# Designing a minibinder against thioredoxin

A tryptophan, with its broad, flat indole ring, sits just before the active-site cysteines of thioredoxin from Bacillota. The binding site around it mixes aromatic and aliphatic side chains with charged groups and exposed backbone.

The target's sequence: MLTITTNSFENDVLRADKPVLVDFWAQWCPYCRRIAPAFDKVGEQYADTLISGKINYDEEPQLIERFGIDTIPTLLLFKDGKVLGSVVAPASKAAIEAFIKETLAQ

The starting design, a helical minibinder of 69 residues: DELEEFIREAREFKRELIESNPESKKSKRKAIKKFRTFFRTGAKVLEGHRERIKEAESELVEELVRELQ

The predicted pose of the binder on its target:
């Protein structure tokens, strides 16, 4: 599970050789706290096929602006340096898995 | 129902923000911004309740502003 910052973003995400699943989050955010265990389990389960990481909404304002993150938690799926899809506040591990599957199948 | 549960959660989060005891104008503005962000997420999650969520936001934000004074 990566901690992704503005400084590491290019290497961690844009230059990655696998899809990168990113969680935009904050400590104070109730929805973020609710989904965090499910996101962490997905990161472990899909480690062979995905890179998983988190971007702190309060600490990385340039990334928030760049990707137009207006609410949290927001998950982005990157592949080959591009955003393939996004989802806001998935309710469960199964919802995150469906998002991954649907987004990668397009 | 989903809306009643959301309103209950919103009141709980409001309580958390008050208990964090923001003292400066800047920290009070940040608390209000966090609360509005919570409603924005709720409006996306509960699409069928968007108008009621906006009404609740207006009411509960006014309550938060008053309680942070």
């Amino acid at each position: 599970m990566l901690t992704i910052t503005t400084n590491s973003f290019e290497n961690d995400v844009l230059r990655a050789d696998k899809p990168v699943l990113v969680d935009f989050w904050a400590q104070w955010c109730p929805y973020c706290r609710r989904i965090a265990p499910a996101f962490d389990k997905v990161g472990e389960q899909y480690a062979d096929t995905l890179i998983s990481g988190k971007i702190n909404y309060d600490e990385e304002p340039q990334l928030i602006e760049r990707f137009g993150i207006d609410t949290i938690p927001t998950l982005l799926l990157f592949k080959d340096g591009k955003v393939l899809g996004s989802v806001v506040a998935p309710a469960s591990k199964a919802a995150i898995e469906a998002f991954i599957k649907e987004t990668l199948a397009q | 129902d989903e809306l009643e549960e959301f309103i209950r959660e919103a009141r709980e989060f409001k309580r958390e923000l008050i208990e964090s005891n923001p003292e400066s104008k800047k920290s009070k503005r940040k608390a209000i911004k966090k609360f509005r962000t919570f409603f924005r997420t709720g409006a996306k999650v509960l699409e069928g309740h968007r108008e009621r969520i906006k009404e609740a936001e207006s009411e509960l934000v006014e309550e938060l502003v008053r309680e942070l004074q």

Every structure and every effect on binding here is computed, not measured. Each candidate makes one swap in the template, the best binder so far.

1. Does Glu16Tyr reduce how well the binder holds the target? Yes, the predicted hold is reduced. Glu16, in the binder's first helix, forms a salt bridge with the target's Arg33, whereas the uncharged tyrosine finds no lasting partner. Losing that charge pair may be the cost, although contacts also shift elsewhere. The starting design remains the template.

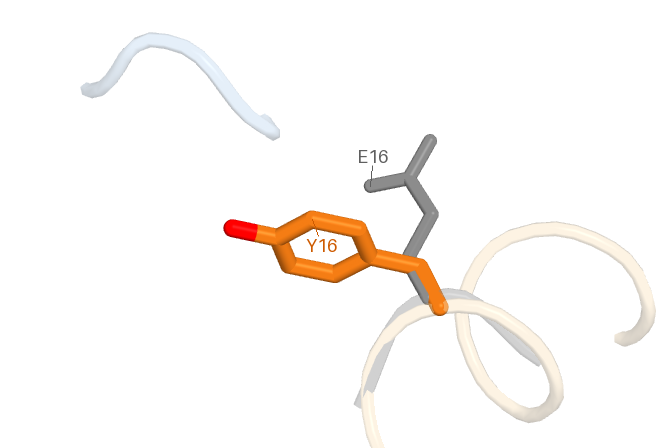
Glu16Tyr, with the old binder overlaid on the new pose, the old side chain gray and the new orange; target residues, otherwise blue, are too distant to appear. Dashes in these pictures mark polar contacts in a single prediction; the description keeps to bonds found in a majority of the models.

2. How does Thr37Val change binding? It boosts predicted binding. In the binder's second helix, Thr37 rests against the target's Trp28, while valine also reaches the target's Asp70 and Thr71. Trading a hydroxyl for a methyl probably suits a spot beside an indole ring. Among other shifts, binder Lys34 gains a salt bridge to target Asp58 and binder Phe38 meets Trp28, while binder Glu16 loses its bridge. This candidate becomes the template.

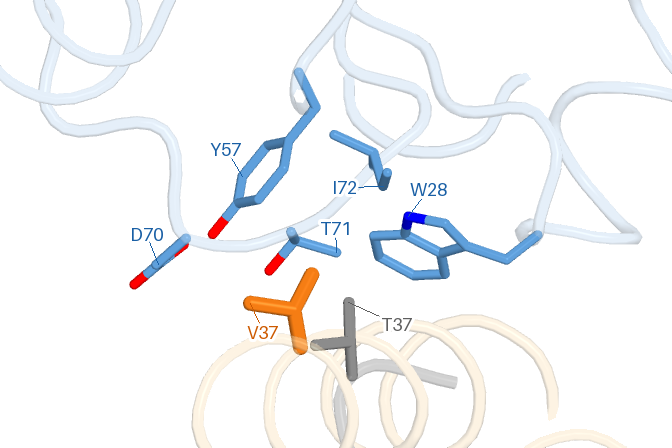
Thr37Val among the target's Trp28, Tyr57, Asp70, Thr71 and Ile72.

3. Will Val37Glu let the binder engage the target more strongly? No, far less strongly, by prediction. Glutamate hydrogen-bonds to the target's Tyr57 but gives up valine's packing against Trp28, Asp70 and Thr71. A carboxylate is plausibly unwelcome between an aromatic ring and an acidic side chain. Val37 stays.

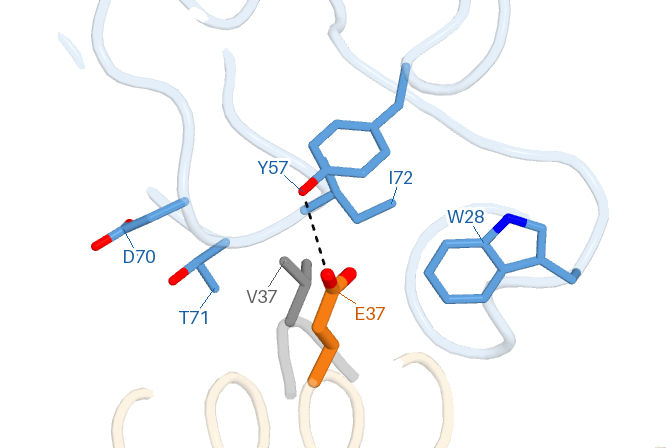
Val37Glu with the target's Trp28, Tyr57, Asp70, Thr71 and Ile72.

4. Should we worry that Leu46Phe might harm binding? Yes, binding is predicted to worsen greatly. Leu46, in a binder loop, only grazes the target's Tyr31. Phenylalanine settles against that ring, but binder Phe6 loses its own contact with it, so the new ring may be displacing a more useful partner. Leu46 is retained.

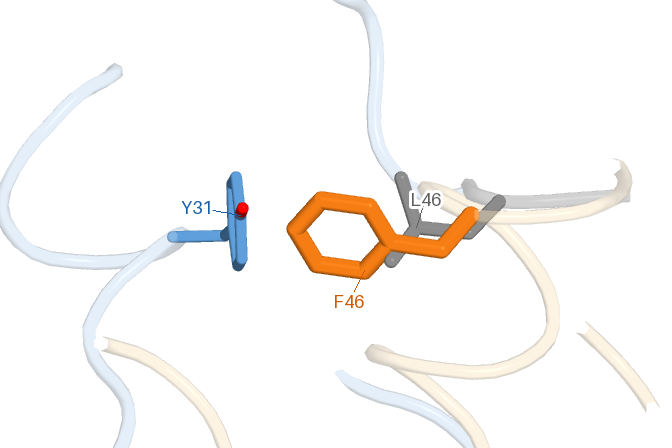
Leu46Phe beside the target's Tyr31.

5. What happens when the binder carries Val37Met? Binding is expected to deteriorate. Methionine keeps the target's Thr71 and reaches its Tyr57 and Ile72, but leaves Trp28 and Asp70. Binder Phe38 also parts from Trp28. A long, flexible chain seems to fit beside the indole less well than compact valine, which stays.

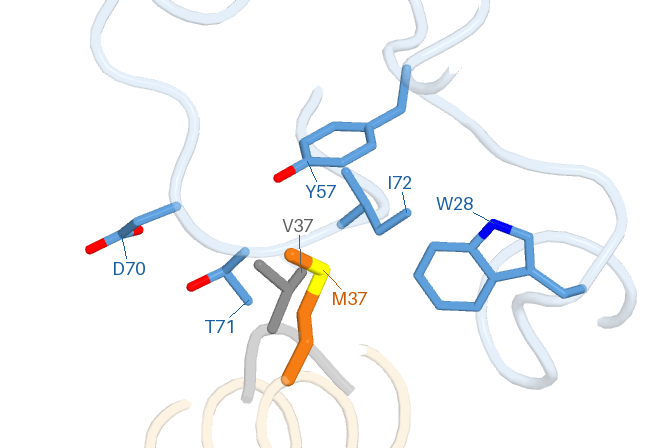
Val37Met near the target's Trp28, Tyr57, Asp70, Thr71 and Ile72.

6. Does Val45Phe loosen the binder's hold? Yes, the modelled hold is weaker. Val45, late in the binder's second helix, lies against the target's Tyr31. Phenylalanine keeps that contact and adds the target's Pro73, Ala89, Pro90 and Ala91, but the salt bridge from binder Glu9 to target Arg34 disappears. The extra bulk may shift how the binder sits. The template is unchanged.

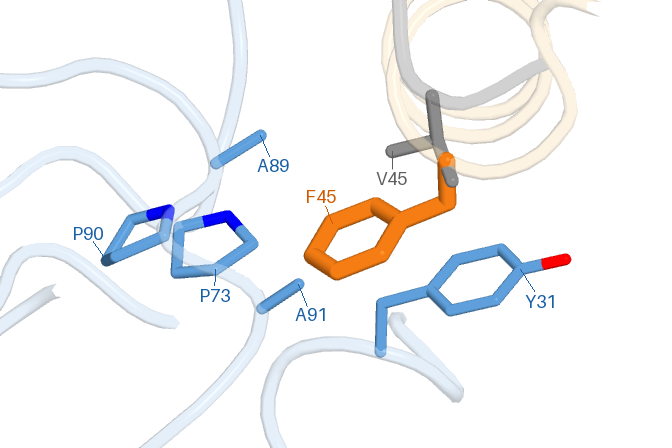
Val45Phe with the target's Tyr31, Pro73, Ala89, Pro90 and Ala91.

7. How does Val37Ile change binding? It leaves predicted binding about as it is. Isoleucine keeps the target's Trp28 and Thr71, exchanges Asp70 for Tyr57, and adds a backbone hydrogen bond to Thr71. Like valine, it is nonpolar and branches at the beta carbon, which appears to be the combination this position prefers. With no clear gain, Val37 stays.

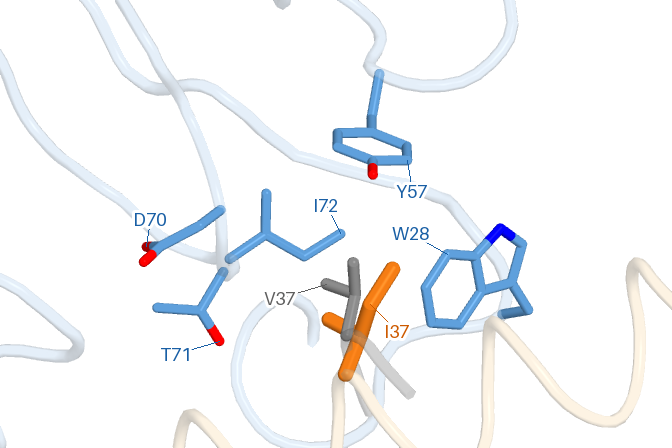
Val37Ile among the target's Trp28, Tyr57, Asp70, Thr71 and Ile72.

8. Will Phe6Met make the binder engage more strongly? No, computed engagement is much weaker. Phe6, in the binder's first helix, presses against the target's Tyr31, which methionine scarcely reaches. Binder Phe38 also loses the target's Trp28. A flexible chain probably cannot replace the broad contact between aromatic rings, and Phe6 is kept.

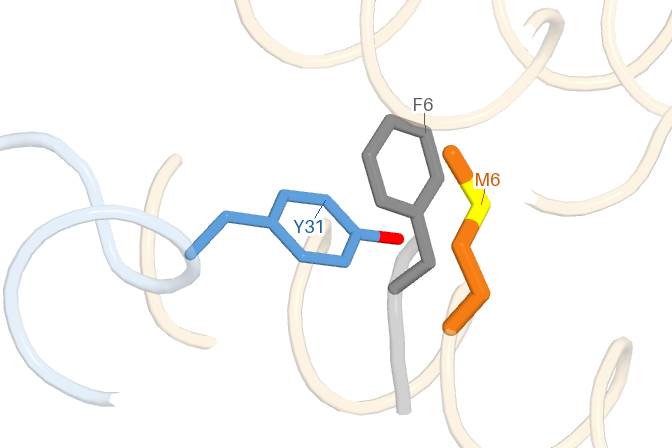
Phe6Met beside the target's Tyr31.

9. Is Val45Ala a reason to worry about binding? Yes, binding is predicted to worsen sharply. Alanine still touches the target's Tyr31, while binder Thr41 stops packing against target Thr71. These small changes hardly explain so large a drop, though alanine presumably buries less of the ring than valine. The template keeps Val45.

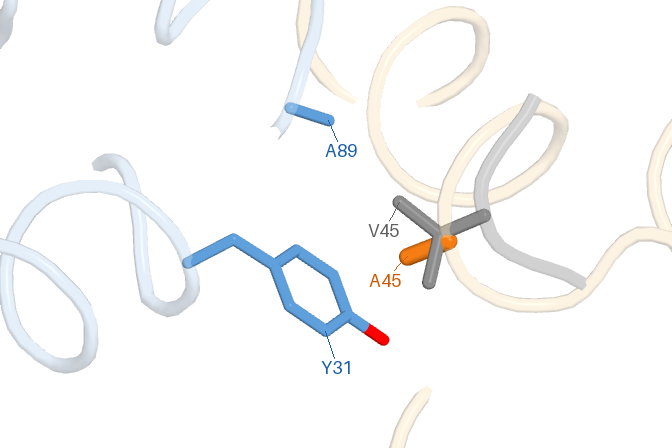
Val45Ala with the target's Tyr31 and Ala89.

10. What becomes of binding with Phe6Val? It is expected to deteriorate badly. Valine only brushes the target's Tyr31, where phenylalanine packs against it, and no other contact changes. Together with the methionine result, this suggests that hydrophobicity alone is insufficient and that the ring's reach and flat face matter. Phe6 stays.

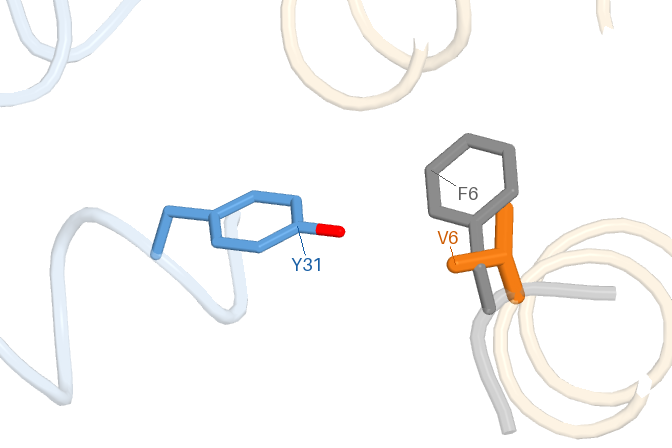
Phe6Val near the target's Tyr31.

11. Does Arg40Asn reduce the binder's hold? No, the predicted hold becomes firmer. Arg40, in the binder's second helix, lies against the target's Asp70 and forms a salt bridge with it. Asparagine instead hydrogen-bonds to Asp70's backbone. An exposed salt bridge often earns little in water, and a short amide may cost less to fix in place than a long arginine. This candidate becomes the template, carrying Val37 and Asn40.

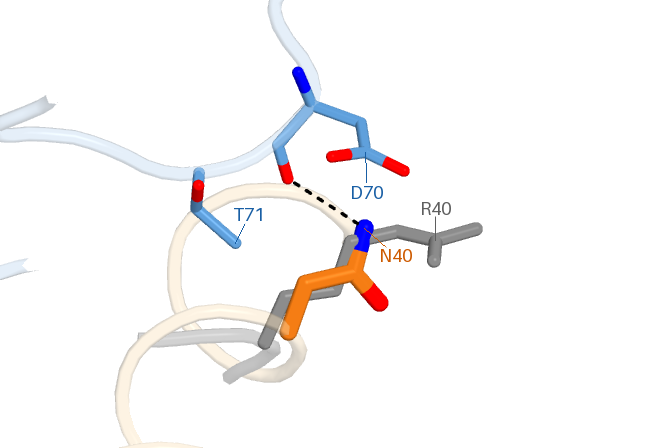
Arg40Asn with the target's Asp70 and Thr71.

12. Briefly, what does Lys34Arg do to binding? It severely erodes predicted binding. From the binder's second helix, either residue leans on the target's Trp28 and forms a salt bridge with its Asp58, and binder Val37 even gains target Ile72. The contacts do not account for this loss. Lys34 is retained.

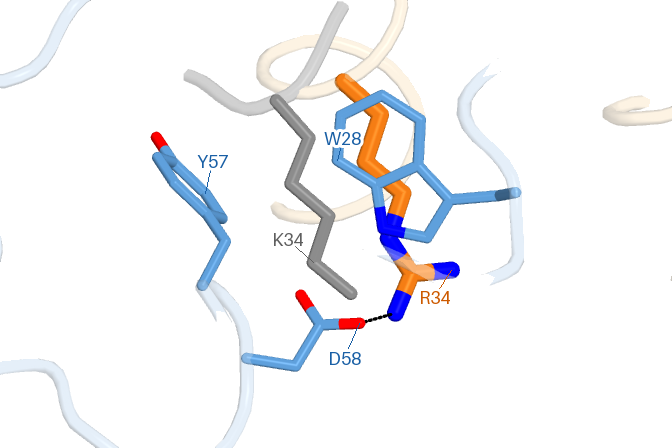
The binder's Lys34Arg beside the target's Trp28, Tyr57 and Asp58.

13. Will Thr41Asn let the binder engage more strongly? No, it is predicted to engage far less strongly. Like threonine at this second-helix position, asparagine touches the target's Tyr31 and hydrogen-bonds to the backbone of its Ile72. Elsewhere, binder Val37 loses target Thr71, and binder Glu9 loses its bridge to target Arg34. The larger amide may keep its bond only by nudging its neighbours. Thr41 stays.

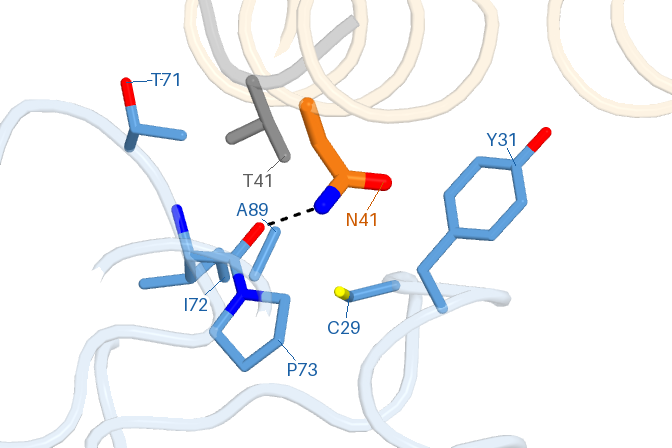
Thr41Asn among the target's Cys29, Tyr31, Thr71, Ile72, Pro73 and Ala89.

14. Should we fear for binding with Thr41Ser? No, it seems to leave modelled binding about level. Serine gives up packing against the target's Tyr31 but keeps the bond to its Ile72 backbone. Binder Glu9 loses its bridge here too, so that loss alone is unlikely to explain asparagine's result. A small hydroxyl side chain appears to be what counts. The template keeps Thr41.

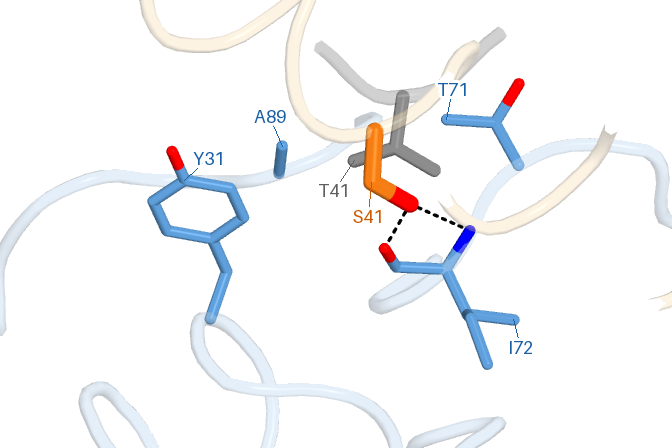
Thr41Ser with the target's Tyr31, Thr71, Ile72 and Ala89.

15. What happens when the binder carries Val45Leu? Predicted binding deteriorates greatly. Leucine keeps the target's Tyr31 and adds its Ala89 with nothing lost, so the contacts leave the drop unexplained. Since alanine and phenylalanine also fare worse, the space may closely match valine's size and shape. Val45 stays.

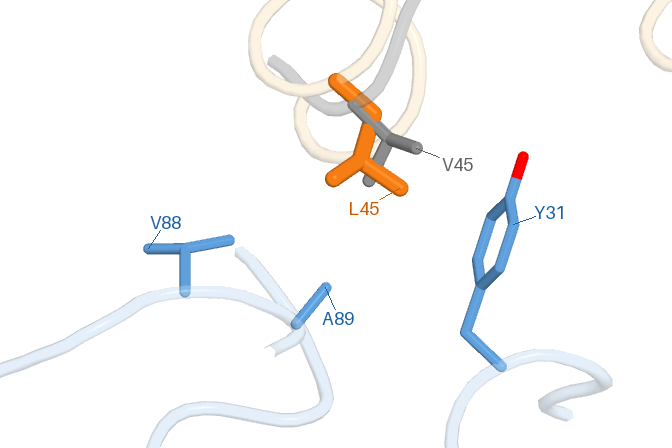
Val45Leu near the target's Tyr31, Val88 and Ala89.

16. Does Gly42Phe weaken the binder's hold? Yes, the computed hold is much reduced. Gly42, in the binder's second helix, makes only glancing contact with the target's Tyr31. Phenylalanine reaches the target's Pro30, but binder Phe6 loses Tyr31, Glu9 loses its salt bridge, and Lys44 loses target Thr71. The ring probably acts as a wedge where glycine allows close approach. Gly42 is kept.

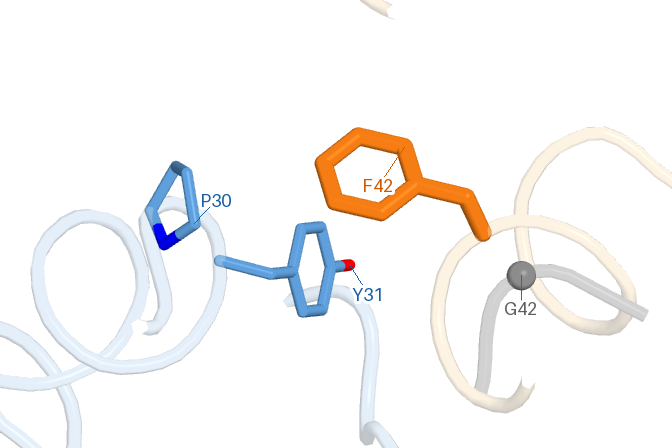
Gly42Phe beside the target's Pro30 and Tyr31.

17. How does Arg52Lys change binding? It leaves predicted binding roughly as it is. Neither residue, in the binder's third helix, keeps a stable contact with the target, although binder Lys44 slips off target Thr71. A swap that preserves charge away from the interface plausibly matters little. The template is unchanged.

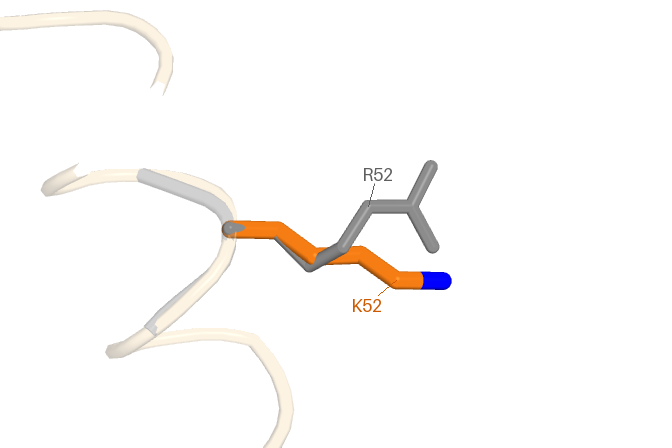
Arg52Lys, with no target residue near enough to be drawn.

The best design overall is candidate 11, which carries Thr37Val and Arg40Asn. It is predicted to bind far better than the start, and its interface is modelled with confidence.

Its sequence: DELEEFIREAREFKRELIESNPESKKSKRKAIKKFRVFFNTGAKVLEGHRERIKEAESELVEELVRELQ

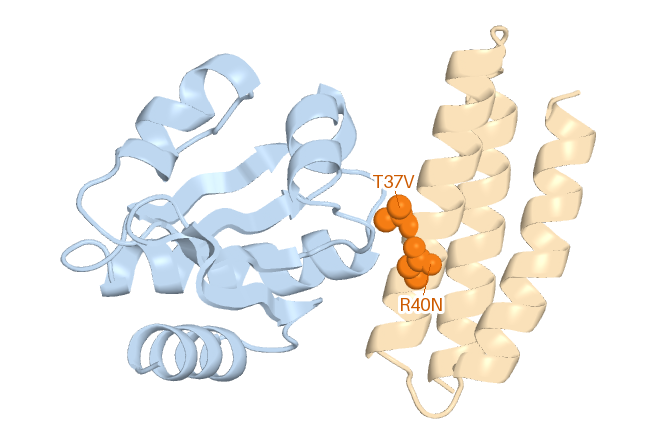
The final complex, with the target pale blue, the binder pale orange, and the Thr37Val and Arg40Asn side chains as orange spheres.

What, then, does this target want from a binder? The predictions favor closely fitted cover for its Trp28 and Tyr31. Binder Phe13, Lys34, Val37 and Phe38 surround Trp28, and position 37 does best with nonpolar, beta-branched valine or isoleucine. Binder Phe6, Thr41 and Val45 meet Tyr31, with an aromatic ring favored at 6 and valine at 45. Binder Glu9 and Phe38 also touch the target's Pro30, and binder Lys44 lies against its Thr71 and Val88, though positions 9, 13, 38 and 44 are untested.

For polar contacts, the predictions favor short side chains bonded to the target's backbone: asparagine at 40 for Asp70, and threonine or serine at 41 for Ile72. Salt bridges join binder Glu9 to target Arg34 and binder Lys34 to target Asp58, where lysine is much preferred to arginine. They disfavor an acidic or long flexible residue at 37, loss of the ring at 6, asparagine at 41, resizing at 45, and added bulk at 42 or 46, even when the swap brings new contacts.